# Shaping a minibinder against a bacterial HIRAN domain protein

The binder covers an exposed β-strand of the target, a bacterial HIRAN domain-containing protein, along with neighboring strands that carry both charged and nonpolar side chains.

The target sequence is: MLSLPAAAEVSEHILLQASPLAGFQYYGGKQVWAEMHEGDVLELVREPQNAYDSRAVRVEWHGIKLGYVPRRDNEAVARLMDRGNRLEARISRLSPSRNPWQRILFEVYLPIR

The starting 63-residue minibinder is: MKNYDKITLWIKFFMKDGKYFLTIYPETDDGSSEDKTKTYEFEKMSDSREKIREFLREFLESQ

The predicted pose of the binder on its target:
């Protein structure tokens, strides 16, 4: 009888939102396009000092700036991060498109355990 | 059974036609396991925690 679970740390993350990446064309995503894959982890970085948007949340892949959480989608993300939550993001779709708004779709997850 | 240091459950929750759905996929410290993704359909929101526990039990037993 295999009744004893492993002593693993279990974490649970629930989907908060899916967003297209804003500003892909202005930053380093083109240079790393071939290296990115669906499922890759993205880092979210608050930029409260951003002159254009005090709710700005920068999106990075392996330290490379890709763009931002869109302004229309960033309020909940920014508020949760400002309260100390460590949100997790990951690429859900990569599409080679002439429209930079269509290139990266990503999901933001909220840890619940 | 394998021993893992960390297991992350990525959970998508939605409602459709009066029913609840959870899609869960595990990620272990040795890699993502998208081929182990499972979706649960259930009638009561209060059953959601039980489905997550059921998923984890079945996943660990299958390893």
């Amino acid at each position: 009888m295999l009744s004893l679970p492993a002593a693993a740390e279990v974490s649970e993350h629930i989907l908060l939102q899916a967003s297209p990446l804003a500003g892909f064309q202005y930053y380093g995503g083109k240079q790393v396009w071939a290296e990115m894959h669906e499922g890759d982890v993205l880092e979210l970085v608050r930029e409260p000092q951003n002159a254009y948007d005090s709710r700005a949340v920068r999106v990075e892949w392996h330290g490379i700036k890709l763009g931002y959480v869109p302004r229309r989608d960033n309020e909940a993300v920014a508020r949760l991060m400002d309260r100390g939550n460590r949100l997790e993001a990951r690429i859900s779709r990569l599409s080679p498109s002439r429209n930079p708004w269509q290139r990266i779709l990503f999901e933001v997850y909220l840890p619940i355990r | 059974m394998k021993n893992y240091d960390k297991i992350t459950l990525w959970i998508k929750f939605f409602m459709k036609d009066g029913k609840y759905f959870l899609t869960i996929y595990p990620e272990t410290d040795d890699g993502s396991s998208e081929d182990k993704t499972k979706t649960y359909e259930f009638e009561k929101m209060s059953d959601s925690r039980e489905k997550i526990r059921e998923f984890l039990r079945e996943f660990l037993e299958s390893q």

All structures and binding effects here are computed predictions, not measurements. Each mutant is made from the best design so far, called the template, and compared with it.

## The paired strand and the helix

What happens with L9F and L56F together? Binder Leu9 makes backbone hydrogen bonds to target Ser11 and His13 and rests against Glu12, while binder Leu56 touches target Val10. Predicted binding is far weaker, and no reliable bound arrangement emerges. The rings may be too bulky, though neither can be blamed alone.

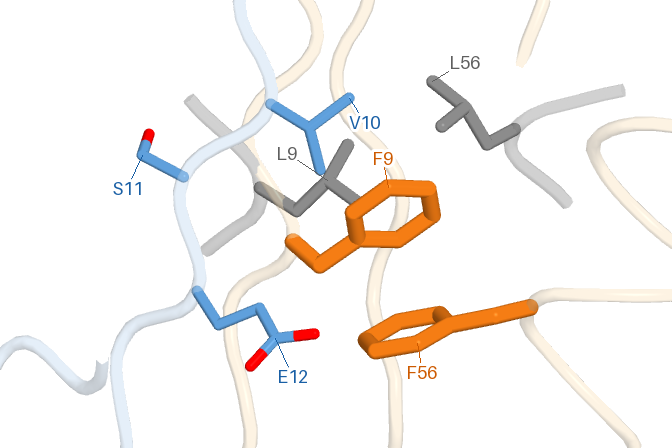
L9F and L56F near target Val10, Ser11 and Glu12, with old side chains gray, new ones orange and target residues blue. In every panel, a dashed line is a polar contact in that particular model; the text goes by what most predictions agree on, which may be fewer bonds.

What about R53D, at a helix position with no lasting target contact? It is predicted to improve binding and joins the template. The new aspartate lies near target Glu12, a like charge, so the contacts do not explain the gain.

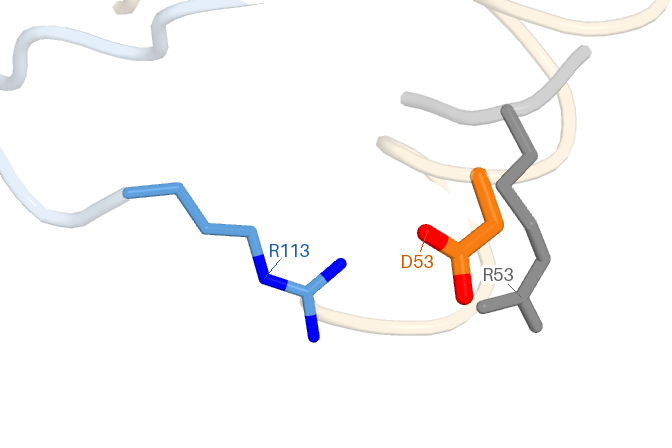
R53D with target Arg113.

Binder Lys6 grazes target Glu9, so how does K6R fare? Predicted binding is about the same, and lysine stays. Arginine offers the same charge and the same faint contact.

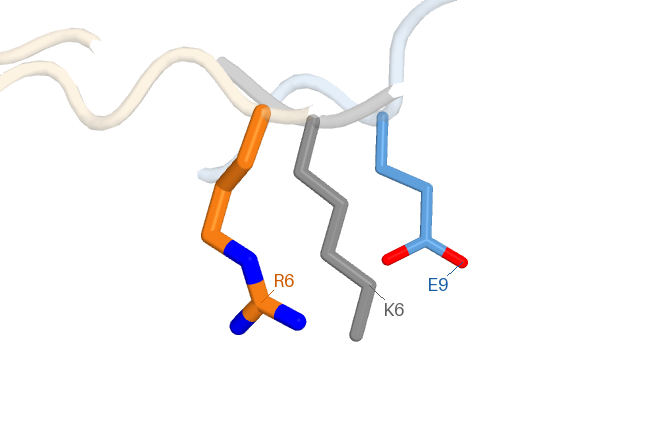
K6R beside target Glu9.

What if W10Y comes with R49E? Binder Trp10 lies against target His13, Glu88, Arg90 and Tyr109, and binder Arg49 forms a salt bridge with target Glu12. This mutant is less likely to bind, by the model. Tyrosine adds hydrogen bonds to target Glu88 and Arg90, but the salt bridge disappears, a plausible cause that this pair cannot isolate.

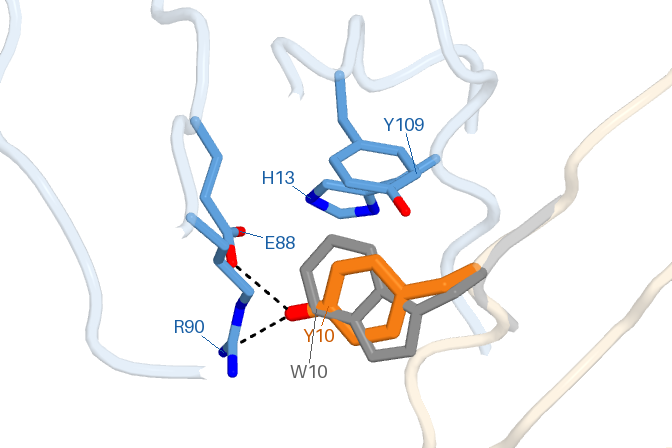
W10Y among target His13, Glu88, Arg90 and Tyr109.

How do T8S and F13Y act together? Binder Thr8 hydrogen-bonds to target Ser11, and binder Phe13 only brushes target Ile14. Predicted binding is stronger, and both substitutions are carried forward. Serine keeps the hydrogen bond while tyrosine settles against Ile14. That closer fit may help, although either substitution could be responsible.

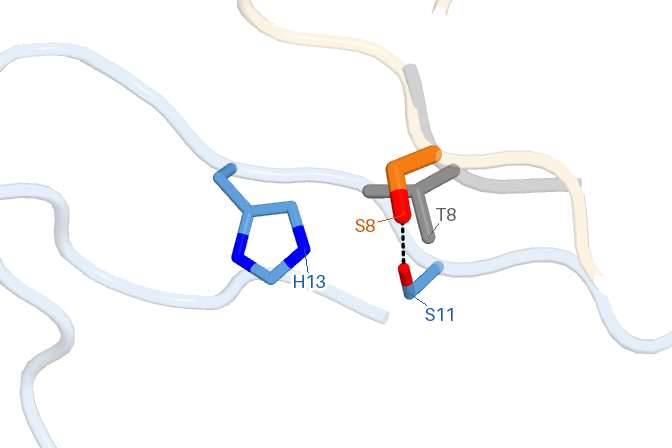
T8S near target Ser11 and His13.

## The leading loop and the middle of the strand

What does Y4F do in the binder's first loop, where Tyr4 skims target Ala6, Ala7 and Ala8? The mutant is more likely to bind, by the model, and becomes the template. Phenylalanine nestles against target Ala8, and the Met1 residues of the two chains meet. A ring without a hydroxyl probably suits this nonpolar patch.

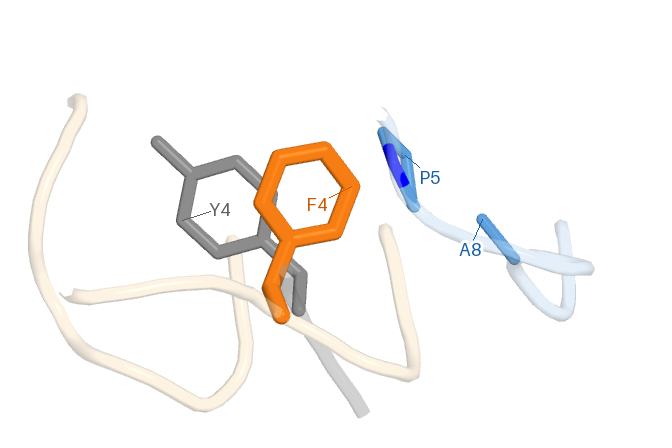
Y4F near target Pro5 and Ala8.

Binder Ile11 touches target Ile14 and pairs its backbone with His13 and Leu15; what follows from I11V? It is predicted to impair binding greatly. The backbone bonds survive, but the Ile14 contact is lost, suggesting that valine, one carbon smaller, cannot reach.

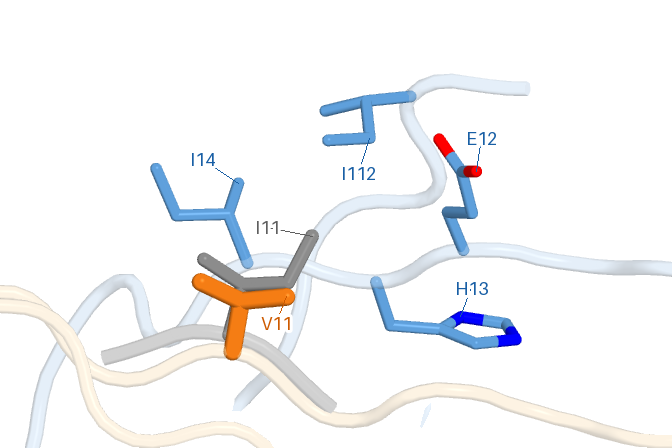
I11V among target Glu12, His13, Ile14 and Ile112.

How does W10F fare, with binder Trp10 now lying on target His13, Arg90 and Tyr109? Predicted binding hardly changes, so tryptophan remains. Phenylalanine touches target His13, Glu88 and Tyr109, and a smaller aromatic ring seems sufficient.

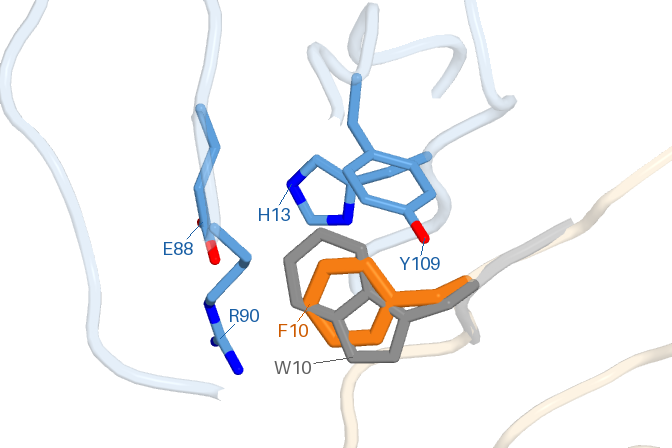
W10F with target His13, Glu88, Arg90 and Tyr109.

And if W10F is joined by E54Q, at a helix position without regular target contact? Modelled binding again holds level. The ring meets target His13, Glu88, Arg90 and Tyr109, apparently standing in for tryptophan, while the glutamine finds no partner. Neither substitution is kept.

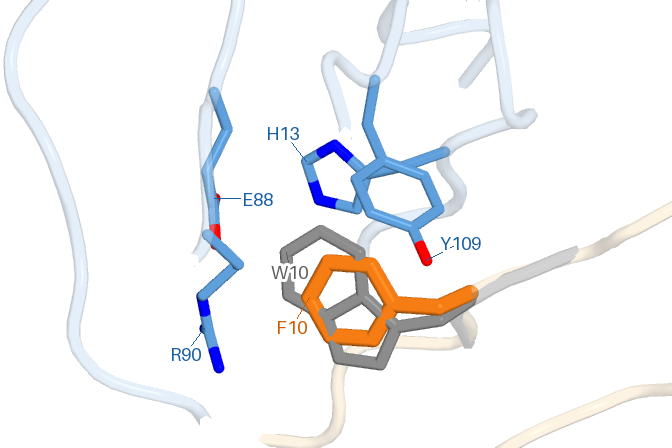
W10F facing target His13, Glu88, Arg90 and Tyr109.

## Around the target's Glu9 and Glu12

What comes of I52D, where the binder's helix lightly touches target Glu12? Binding is predicted to be much weaker. The aspartate gains a salt bridge to target Arg113 but presses against the like-charged Glu12. The binder shifts, and its Arg49 loses the bridge to Glu12. Repulsion and the loss of a nonpolar side chain may both contribute.

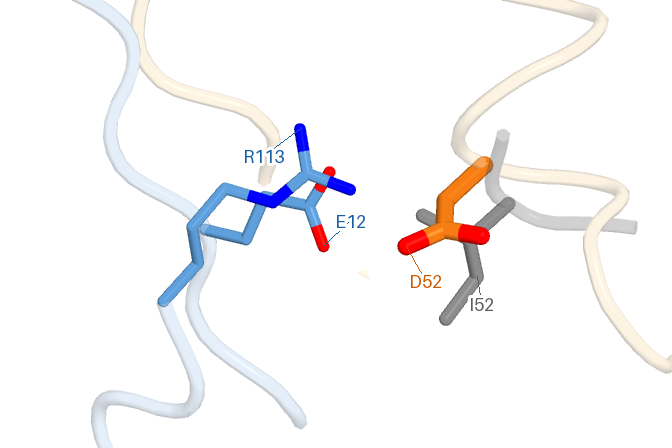
I52D near target Glu12 and Arg113.

What about K6H with I7L? In this template, binder Lys6 leans on target Glu9, while binder Ile7 touches target Val10 and pairs with the backbone of Glu9 and Ser11. The model finds little difference in binding, and the template stands. Leucine preserves those contacts, and histidine adds hydrogen bonds to Ser11 and the Glu9 backbone, perhaps merely replacing bonds to water.

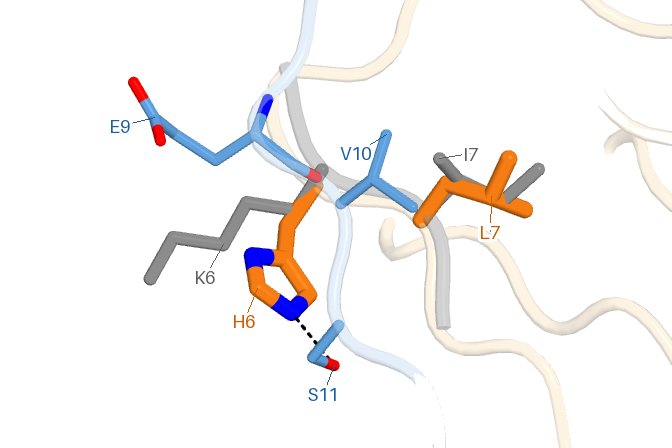
I7L and K6H along target Glu9, Val10 and Ser11.

How does L9Q play out, given that binder Leu9 sits in the paired strand against target Glu12? The mutant is far less likely to bind, by the model, which cannot place it with confidence. Glutamine has the same backbone groups, so leucine's nonpolar shape probably helps hold the strand in position.

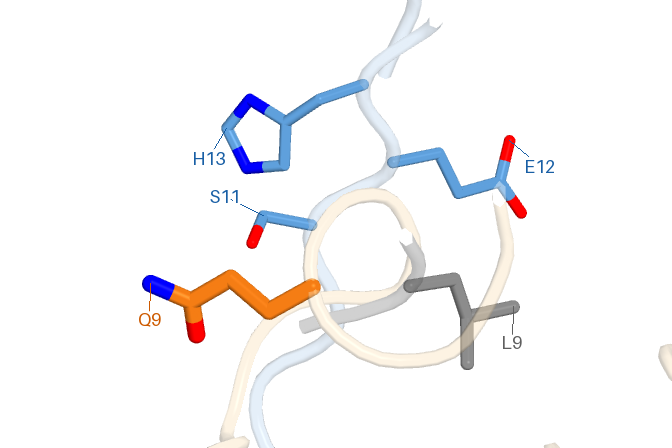
L9Q, overlaid on the template's pose, with target Ser11, Glu12 and His13.

## The sheet face and the margins of the site

Binder Glu27, on the second strand, forms a salt bridge with target Arg90; what does E27Y do? It is predicted to impair binding. Tyrosine makes no lasting contact, so the missing charge pair is the likely cost.

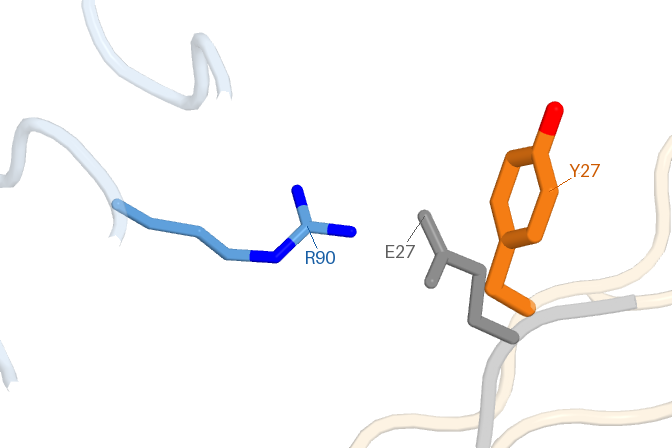
E27Y near target Arg90.

What follows from K12R with G31V? Binder Lys12 touches target Leu15 and forms a salt bridge with Glu107, while binder Gly31 sits in a loop with no target partner. Predicted binding is weaker. Arginine keeps both contacts and adds a hydrogen bond to target Tyr109, and valine makes none. The contacts do not explain the loss; the loop may need glycine's flexibility.

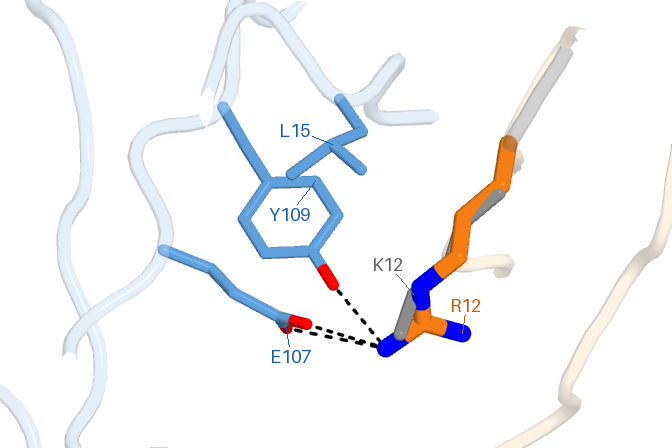
K12R with target Leu15, Glu107 and Tyr109.

How does W10F, at the ring over target His13 and Tyr109, combine with S32P, at a noncontacting loop position? Expected binding is essentially unchanged, and neither is adopted. Phenylalanine again covers target His13, Glu88, Arg90 and Tyr109, and proline seems tolerated outside the interface.

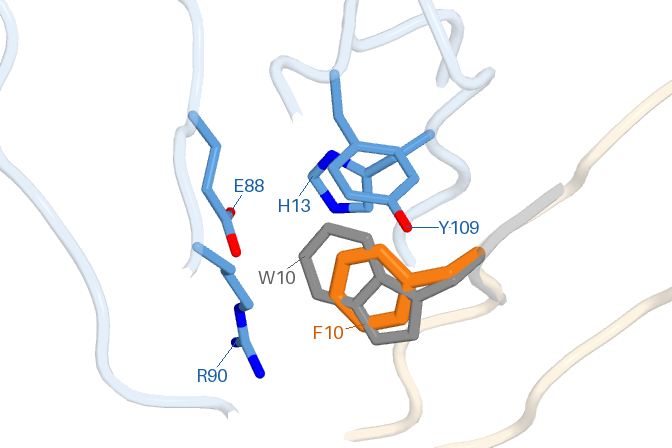
W10F beside target His13, Glu88, Arg90 and Tyr109.

What does K6R do now that binder Lys6 rests more fully on target Glu9? Predicted binding stays much the same, so lysine is retained. Arginine makes the same contact and apparently adds nothing.

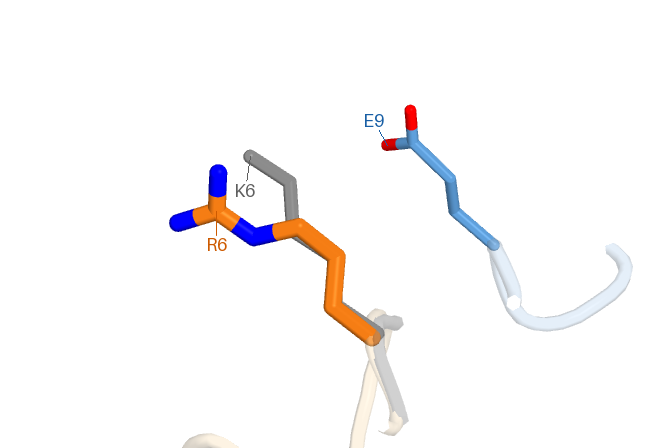
K6R with target Glu9.

What about L9R with I11L, at binder strand positions touching target Glu12 and Ile14, respectively? Together they are predicted to impair binding severely, leaving no dependable pose. Their effects cannot be separated, but the result fits the earlier sensitivity of both positions.

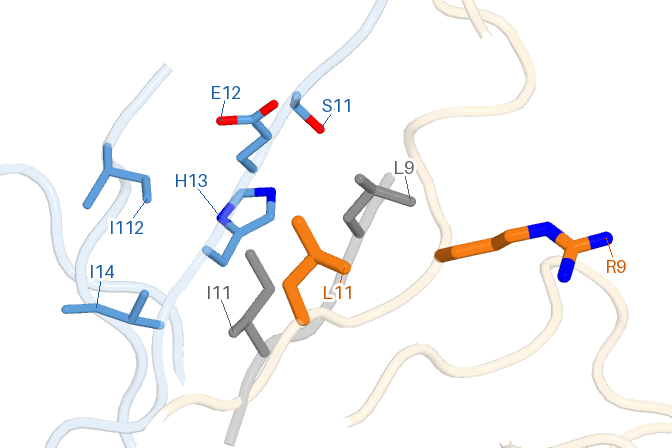
I11L and L9R, overlaid on the template's pose, with target Ser11, Glu12, His13, Ile14 and Ile112.

How does E43K fare, reversing a charge at a binder loop position that does not engage the target? The mutant is about as likely to bind, by the model, and is not kept. Lysine also finds no partner, which probably explains the indifference.

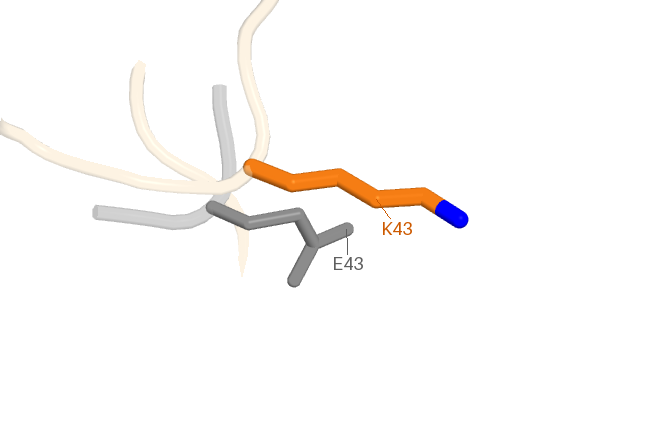
E43K, with no target residue close enough to draw.

What results from E27L with L60P? Binder Glu27 pairs with target Arg90, while binder Leu60 lies in the helix without a consistent target contact. Predicted binding is far weaker. The salt bridge vanishes and the binder shifts. Proline may also disrupt the helix, though its share is unknown.

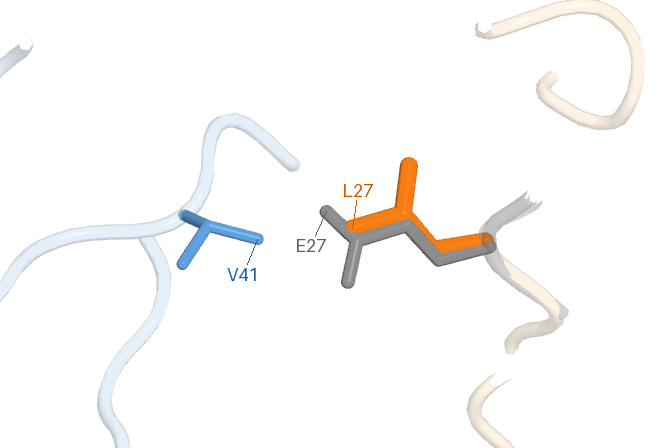
E27L with target Val41, the old binder overlaid on the new pose.

## The whole interface

The best design carries R53D, T8S, F13Y and Y4F. It is predicted to bind far better than the start, and its interface is modelled with confidence.

Its sequence is: MKNFDKISLWIKYFMKDGKYFLTIYPETDDGSSEDKTKTYEFEKMSDSREKIDEFLREFLESQ

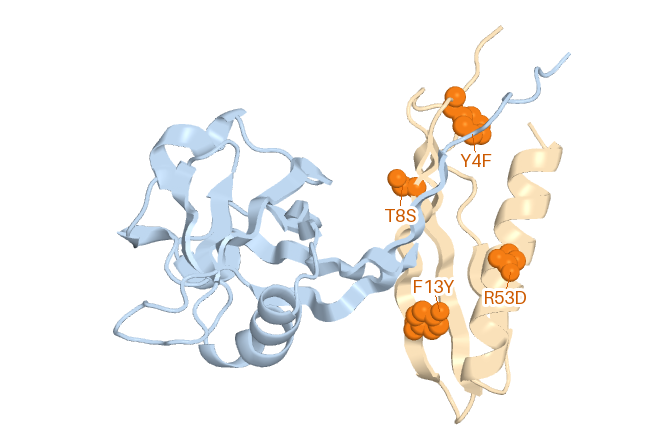
The final complex, with the target pale blue, the binder pale orange and side chains that differ from the start as orange spheres.

The predictions favor a binder whose backbone at positions 5, 7, 9 and 11 pairs with the target strand from Glu9 to Leu15. On the binder, they favor leucine at 9, isoleucine at 11 and phenylalanine at 4, with either tryptophan or phenylalanine at 10. Binder Ser8 and Tyr13 are favored as a pair, and Asp53 for reasons that remain unclear. Position 6 accepts lysine, arginine or, alongside I7L, histidine.

Around that strand, the favored design holds three salt bridges: binder Glu27 to target Arg90, binder Arg49 to target Glu12, and binder Lys12 to target Glu107. The predictions argue against a polar residue at binder position 9, a smaller one at 11, an acid at 52 and losing the acid at 27. Less certainly, they also disfavor proline in the helix. Extra hydrogen bonds are no guarantee of stronger predicted binding.